A surface that sets exposed charges beside a hydrophobic patch asks a binder to pair polar groups and cover nonpolar ones at once. The site on the DUF551 domain-containing protein from Morganellaceae posed this problem, with acidic loop residues close to strands bearing isoleucines, aromatic rings and basic side chains. An antibody Fv was varied against it, each variant being built on the running best. All structures, and every gain, loss or neutral effect described here, were computational estimates rather than measurements.

Target sequence: MQGTNWVKVSEGLPKDYMVVLTKNNGAIVRAIFIHDEEKNPTFIHFSRNGKRRILGDVTEWYSPINARG

Starting Fv: VH: QVQLVQSGAEVKKPGASVKVSCKASGYTDTRAFVHWVRQAPGQGLEWMGRIFIKFGEIKYAPRLQDRVTMTRDTSTSTVYMELSSLRSEDTAVYYCARVDTYSDSFEWVWGQGTTVTVSS VL: DVVMTQSPLSLPVTLGQPASISCKSSQSLLRSTGHNSLNWFQQRPGQSPRRLIYKASNRFSGVPDRFSGSGSGTDFTLKISRVEAEDVGVYYCMQNLQAPYTFGQGTRLEIK

Backbone model:
Amino acid sequence: MQGTNWVKVSEGLPKDYMVVLTKNNGAIVRAIFIHDEEKNPTFIHFSRNGKRRILGDVTEWYSPINARG
Amino acid sequence: QVQLVQSGAEVKKPGASVKVSCKASGYTDTRAFVHWVRQAPGQGLEWMGRIFIKFGEIKYAPRLQDRVTMTRDTSTSTVYMELSSLRSEDTAVYYCARVDTYSDSFEWVWGQGTTVTVSS
Amino acid sequence: DVVMTQSPLSLPVTLGQPASISCKSSQSLLRSTGHNSLNWFQQRPGQSPRRLIYKASNRFSGVPDRFSGSGSGTDFTLKISRVEAEDVGVYYCMQNLQAPYTFGQGTRLEIK
Repeated sequence: MQGTNWVKVSEGLPKDYMVVLTKNNGAIVRAIFIHDEEKNPTFIHFSRNGKRRILGDVTEWYSPINARG
Repeated sequence: QVQLVQSGAEVKKPGASVKVSCKASGYTDTRAFVHWVRQAPGQGLEWMGRIFIKFGEIKYAPRLQDRVTMTRDTSTSTVYMELSSLRSEDTAVYYCARVDTYSDSFEWVWGQGTTVTVSS
Repeated sequence: DVVMTQSPLSLPVTLGQPASISCKSSQSLLRSTGHNSLNWFQQRPGQSPRRLIYKASNRFSGVPDRFSGSGSGTDFTLKISRVEAEDVGVYYCMQNLQAPYTFGQGTRLEIK
């Protein structure tokens, strides 16, 4: 789970249904990524209380990179 | 070829609640949004909210958020919209509309509508 | 809320003639992706609505090419190049840039 990098949303997106860390207005927030019904990138936050909320203004996400040769 | 079948017409008194069901037949994939849209007699369309079935993420129209509840039952491929504290102005046809997120169709598939009449 | 304003609200048209419906939004519908979050719906008498156009100008499969959408930002137009009898109904624009999604008042198209 180490050796990953932050990726700008403008440069790359997670695969659908990946759980990632995001930068959202300076805060680090865990979210799951999907493409919505219009194929717009969408990050959904799962709170501890089970609430689900779409995050606005996500600029970067953290890619858990597999080890590479 | 998803088809949506909504529950039948309802007549309610002011102050009561109504719960409308919207059942998908055929394909049951949970990667879909379901929108609820209502239309008062002789009037235009009003978006009430939507739910993403797979994760249960919901967005309500702020004007209705204190009175509307949307739920899903993935085992029966059914979504529900419940509106409480009914008023005469809630008399309308209520539609559900489904949009898959995994296909490239972008098509909204509509239910047949459910007439709710609120009268004293 | 984003206010959507349609004109005209009533549109009688002779068969075979063009029709044009305007939709204006109270704020820009242009996303950073360069797409406008503007839809056109048709509702035939006694039927559920049907989405004709998404992202301002894209027709769905099965929508006749006599329907076209145009515009950007706050000003949008739906055009029907030659009106047919089956086009009778009410046409709505809708924004889906931000919740609550909002519709215009509707334009009732009738054959004269």

Residues were numbered sequentially along each chain, not by an antibody scheme. Binder residues carry the prefix VH or VL, and unprefixed residues belong to the target. In the starting model, VH F52 and VH F55 covered the hydrophobic patch, while VH F33, VH H35, the third VH loop and several basic VL residues surrounded the polar stretch from D36 to N40.

The first variant, VH F33L with VH Y102F, was expected to reduce affinity sharply. VH F33 had rested against D36 and E37, whereas VH Y102 only grazed K39. No reliable pose emerged, so the lost ring at VH 33 was a plausible but unconfirmed cause.

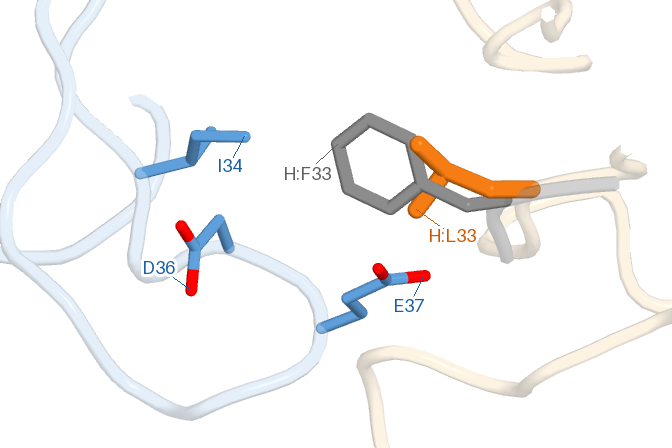
VH F33L is shown near I34, D36 and E37, with the old side chain gray, the new one orange and target residues blue. Only one of the repeated predictions is pictured each time, with dashes for its possible hydrogen bonds; the text goes by what most predictions agree on, which may be fewer bonds.

Combining VL R31S with VL N96Y gave a large predicted loss of affinity. VL R31 had lain against N40, and VL N96 had just reached E38. The complex could not be modelled with confidence, leaving the effects of a shortened side chain and an added ring unresolved.

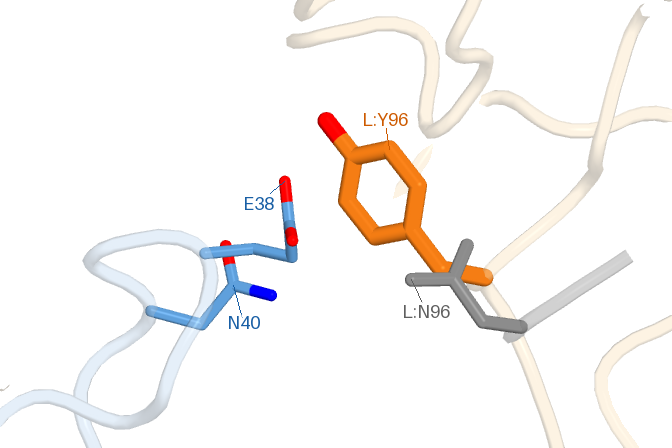
VL N96Y is shown with target E38 and N40.

VH F33S, VH F55Y and VH Y102V together were expected to weaken binding greatly. VH F55 had contacted Y17, I32 and F46 and made a backbone hydrogen bond to R52. The variant altered this ring and removed the one beside D36 and E37, potentially disturbing both halves of the site, and its pose was uncertain.

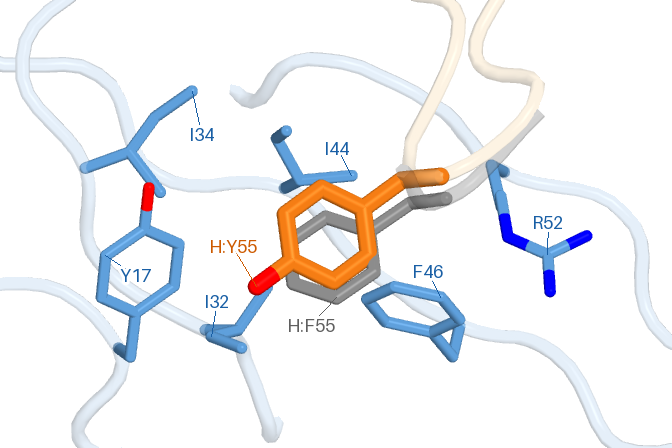
VH F55Y appears among target Y17, I32, I34, I44, F46 and R52.

For VH K54Y with VH Y102P, the expectation was reduced affinity. The new residues kept the contact with Y17 and the slight touch on K39, respectively, but VH E57 lost I44 and I54, and VH T101 lost D36. Proline restricts the backbone, so a shift in loop shape may have contributed.

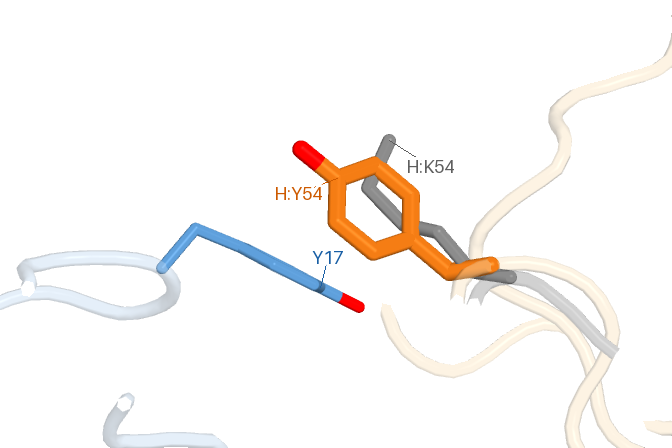
VH K54Y is shown beside target Y17.

A variant carrying VH F33R, VH D100K and VH T101K was predicted to bind far more weakly. VH F33 and VH T101 had both fitted against D36 and E37, with VH D100 at the margin of E37. No dependable pose remained, suggesting that positive charge near these acids could not simply replace a close fit.

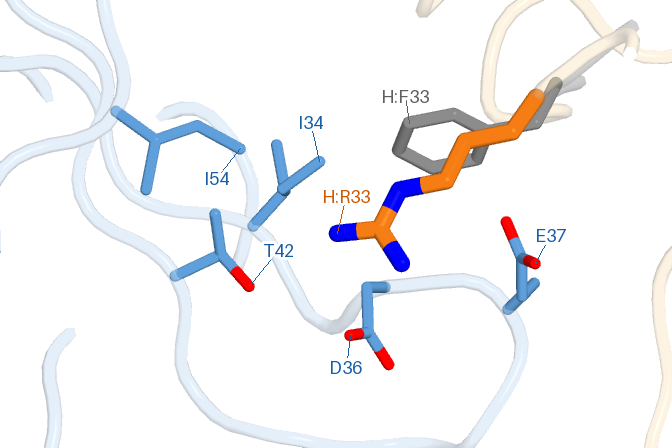
VH F33R, laid onto the earlier design's pose, is shown with target I34, D36, E37, T42 and I54.

Pairing VH F55Y with VH D104L was expected to reduce affinity substantially. The tyrosine retained Y17, I32 and the backbone bond to R52 but lost F46, perhaps because a hydroxyl suited the nonpolar patch poorly. The leucine also removed a negative charge near K39, so neither mutation could be blamed alone.

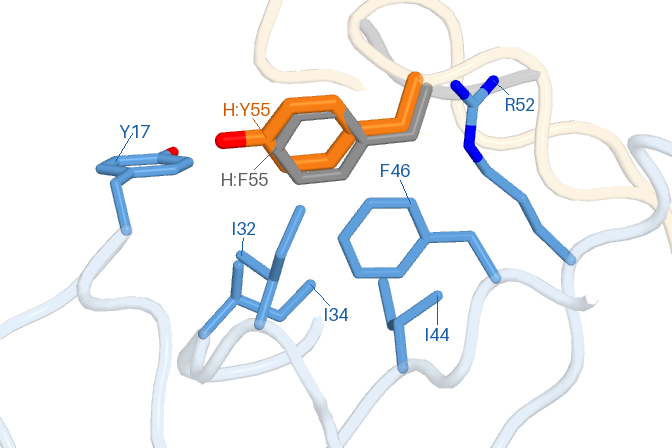
VH F55Y is drawn with target Y17, I32, I34, I44, F46 and R52.

With VH K54F, VH S105T and VH F106G, expected affinity fell steeply. VH K54 had touched Y17, VH S105 had no persistent partner, and VH F106 had lain along E37, E38 and K39. Glycine would remove that broad surface, although no trustworthy pose was available to confirm this explanation.

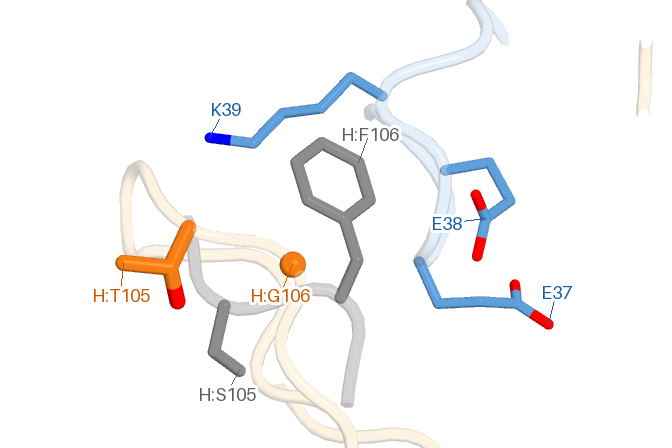
VH F106G and VH S105T are shown with target E37, E38 and K39.

The single mutation VH F106Y was expected to enhance affinity and became the running best. The ring stayed against E38 and K39 but left E37, and VH E57 lost I44. A hydroxyl may have suited these charged surroundings, but the contacts themselves did not explain the gain.

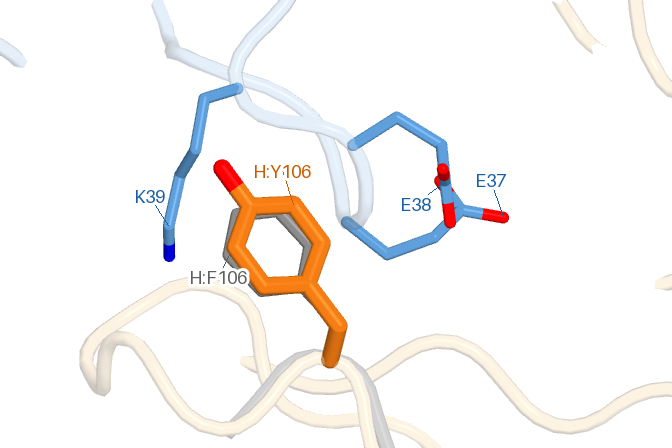
VH F106Y is shown beside target E37, E38 and K39.

On this background, VH F55Y, VH Y102R and VL K55Y brought a large predicted drop in affinity. VL K55 had hydrogen-bonded to the backbone of E38, so the set put a polar link at risk along with the hydrophobic contacts of VH F55. The new arrangement could not be established.

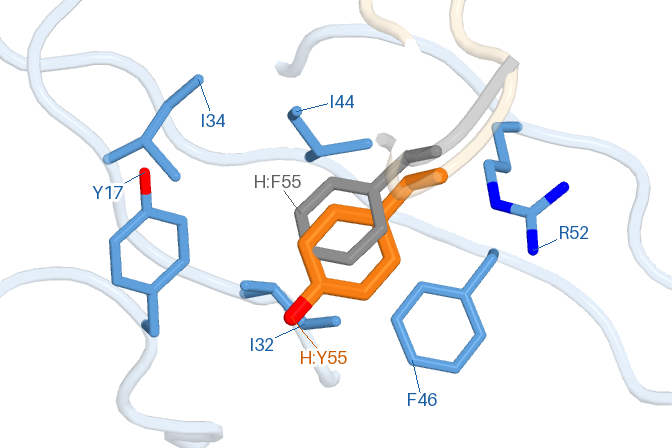
The VH F55Y mutation is shown against target Y17, I32, I34, I44, F46 and R52.

The combination of VH F33I, VH F55S and VL R31E was expected to reduce affinity severely. It removed the rings facing D36 and E37 and the hydrophobic patch, and reversed the charge beside N40. Without a credible pose, these effects could not be separated.

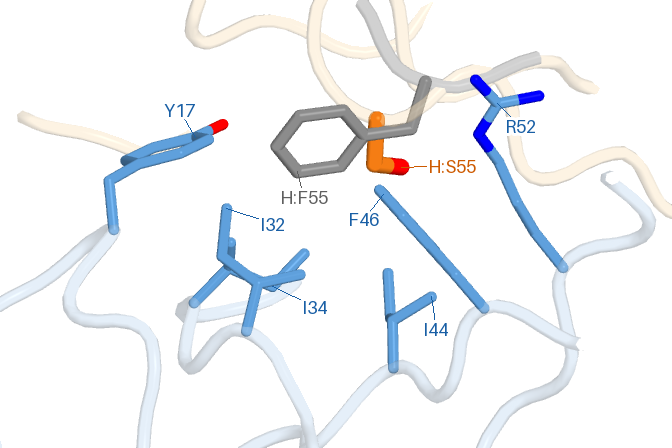
VH F55S appears with target Y17, I32, I34, I44, F46 and R52.

VH R50L with VH Y102R was also predicted to lower affinity greatly. Both positions kept their marginal contacts, with I54 and K39 respectively, while VH F33 gained I34 and VL N96 formed a hydrogen bond to E38. These contacts did not account for the loss.

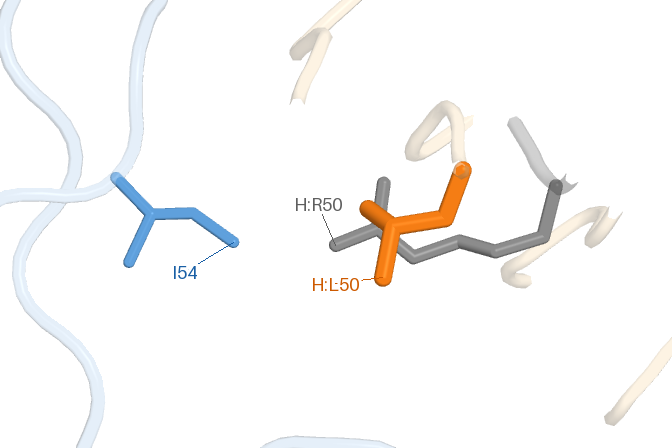
VH R50L is shown beside target I54.

Introduced alone, VH T101Q was expected to reduce affinity markedly. Threonine had sat against D36 and E37 with a backbone hydrogen bond to K39. Glutamine gave these up for hydrogen bonds to D16, Y17 and the backbone of target H35. Other contacts appeared too, including a bond from VH Y102 to D16, but apparently did not compensate for releasing the polar stretch.

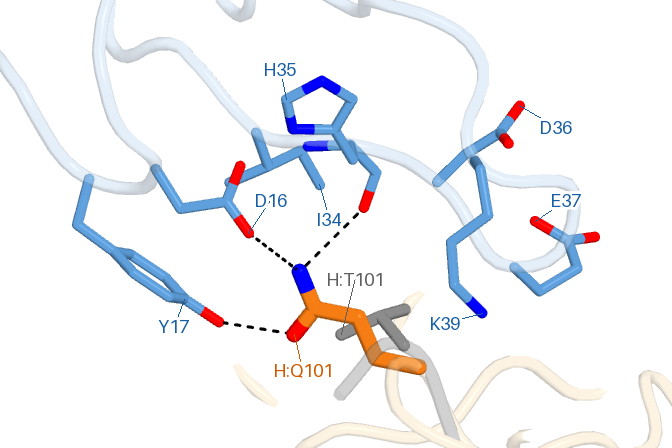
VH T101Q is shown with target D16, Y17, I34, H35, D36, E37 and K39.

VH Y102Q was expected to leave affinity essentially unchanged and was not retained. Tyrosine had brushed K39, and glutamine brushed both Y17 and K39, consistent with a peripheral position where the ring contributed little.

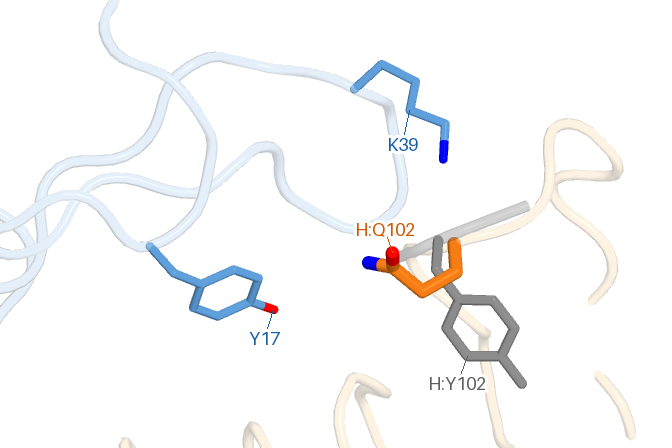
VH Y102Q is drawn near target Y17 and K39.

For VH F33W with VH Y106G, a large reduction in affinity was expected. One mutation enlarged the ring beside D36 and E37, and the other deleted the ring against E38 and K39. Crowding, lost surface or both could have been responsible, but the pose was too uncertain to tell.

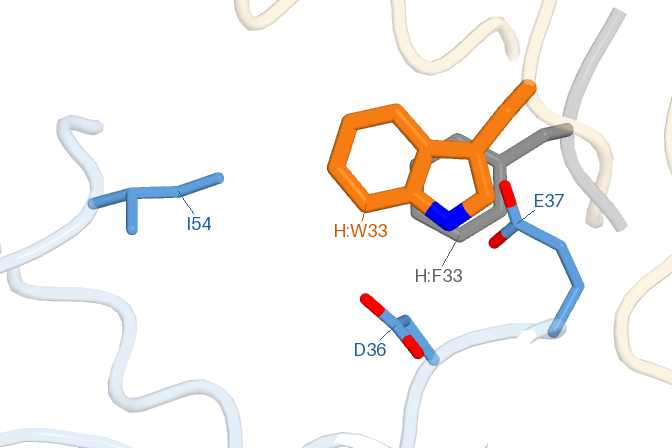
VH F33W is shown with target D36, E37 and I54.

VH F33Y with VH G56D was expected to enhance affinity, and both joined VH F106Y in the running best. The tyrosine preserved the contacts with D36 and E37, and VH H35 now pressed against E37 as well as bonding to it. The aspartate, like the glycine, scarcely reached R52. A more polar ring beside the acids or a longer-range attraction to R52 might have helped, but neither mutation was tested alone.

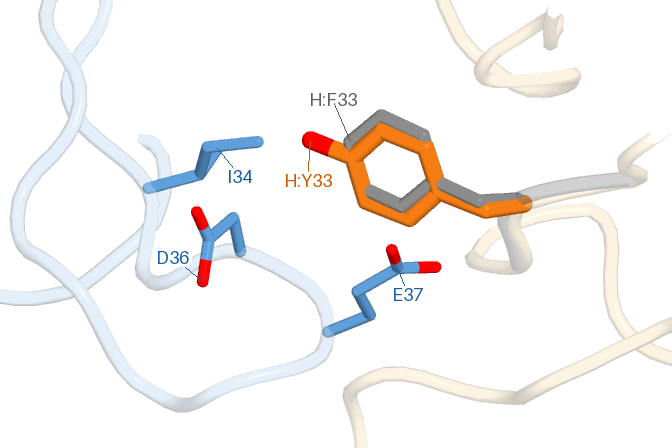
VH F33Y is shown with target I34, D36 and E37.

Adding VH T101Q, VH Y102Q and VL F60L raised the expected affinity, and all three were carried forward. VH Q101 again left D36 and E37 and bonded to D16, Y17 and the backbone of target H35, but now it also lay against Y17 and kept the backbone bond to K39. VH D104 gained a salt bridge with K39, and VL N96 a hydrogen bond to E38. VH Q102 remained peripheral, and VL 60 made no stable contact before or after. The preserved hold on K39 may explain the contrast with VH T101Q alone, although both the companion mutations and the background differed.

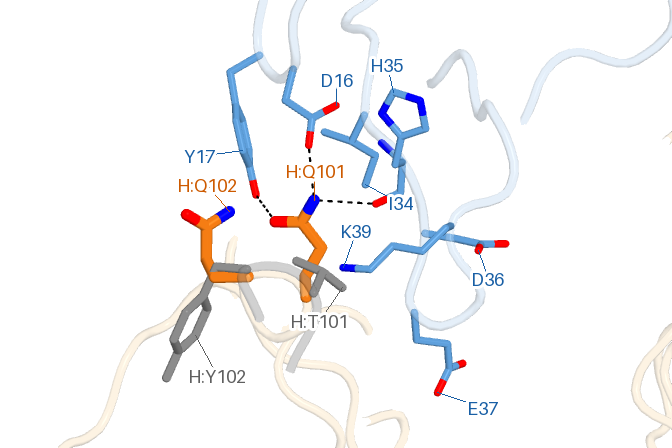
VH T101Q and VH Y102Q appear with target D16, Y17, I34, H35, D36, E37 and K39.

Together, VH R50Y, VH F55V and VH E57W were expected to reduce affinity sharply. VH F55 had by then covered Y17, I32, I44 and F46, whereas valine only skimmed Y17 and I32. Tryptophan added I44 to the contacts with R52 and I54, and VH 50 stayed marginal. Despite some gains elsewhere, VH V99 lost E37 and VH Q101 lost part of its network. Uncovering the hydrophobic patch was a likely contributor.

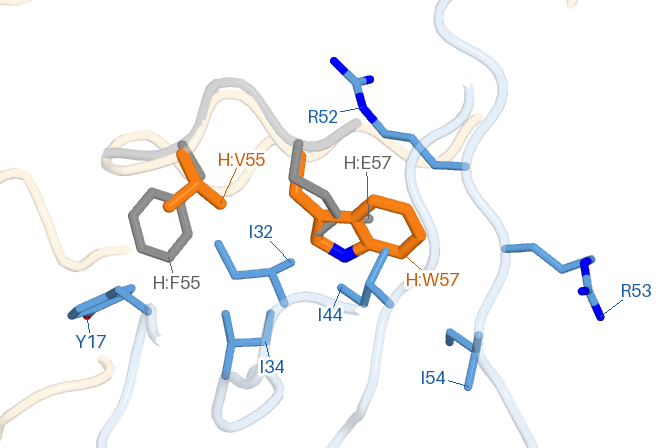
VH F55V and VH E57W are shown with target Y17, I32, I34, I44, R52, R53 and I54, with the old binder laid onto the new pose.

The set VH F55Y, VH E57F and VL N39Y was predicted to bind much more weakly. VH Y55 lost I44 and F46, which VH F57 took up while leaving I54, and VL Y39 settled against E38. VH R50 gained a salt bridge with E37, but VH H35 lost its bond to that residue, and VH Q101 lost its packing against Y17 and its backbone bond to K39. The added bulk may have displaced the polar network.

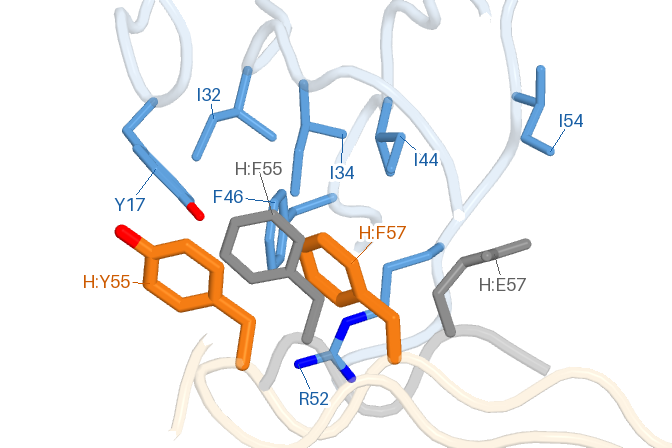
VH F55Y and VH E57F are drawn with target Y17, I32, I34, I44, F46, R52 and I54.

The best design overall carried VH F33Y, VH G56D, VH T101Q, VH Y102Q, VH F106Y and VL F60L. It was expected to have much higher affinity than the starting Fv, and its interface was modelled with confidence.

Final Fv: VH: QVQLVQSGAEVKKPGASVKVSCKASGYTDTRAYVHWVRQAPGQGLEWMGRIFIKFDEIKYAPRLQDRVTMTRDTSTSTVYMELSSLRSEDTAVYYCARVDQQSDSYEWVWGQGTTVTVSS VL: DVVMTQSPLSLPVTLGQPASISCKSSQSLLRSTGHNSLNWFQQRPGQSPRRLIYKASNRLSGVPDRFSGSGSGTDFTLKISRVEAEDVGVYYCMQNLQAPYTFGQGTRLEIK

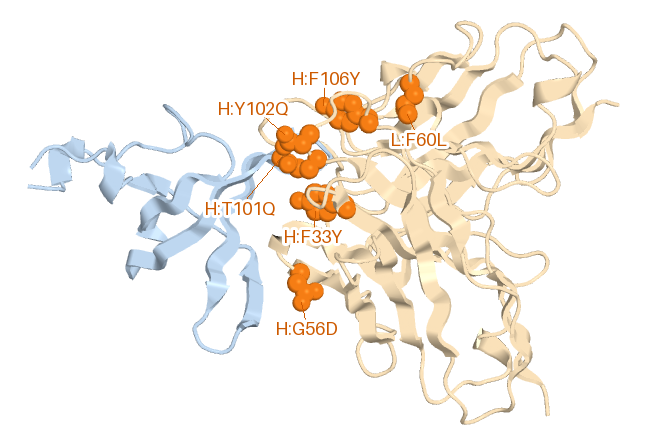
The whole final complex is shown with the target pale blue, the binder pale orange and side chains that differ from the start as orange spheres.

On the hydrophobic side of the site, the predictions favored phenylalanine at VH 55 over Y17, I32, I44 and F46, supported by VH F52 on I34 and VH E57 along R52 and I54. On the polar side, they favored tyrosine at VH 106 against E38 and K39, the only gain traced to a single mutation, and tyrosine at VH 33 against D36 and E37, introduced with aspartate at VH 56. Polar partners completed the interface: VH H35 for E37; VL R51, VL K55 and VL N96 for E38; and VH Q101, VH S103 and VH D104 for K39. Glutamine at VH 101 extended the interface to D16 and Y17, but was favored only in a combination that kept its backbone bond to K39. The predictions disfavored every variant that replaced VH F55, even with tyrosine, removed the ring at VH 33 or VH 106, or replaced VH R50 or VL R31, although each of these changes came with other mutations. They also gave no support to simply adding positive charge near the acidic residues, or to gaining new contacts at the cost of the hold on K39.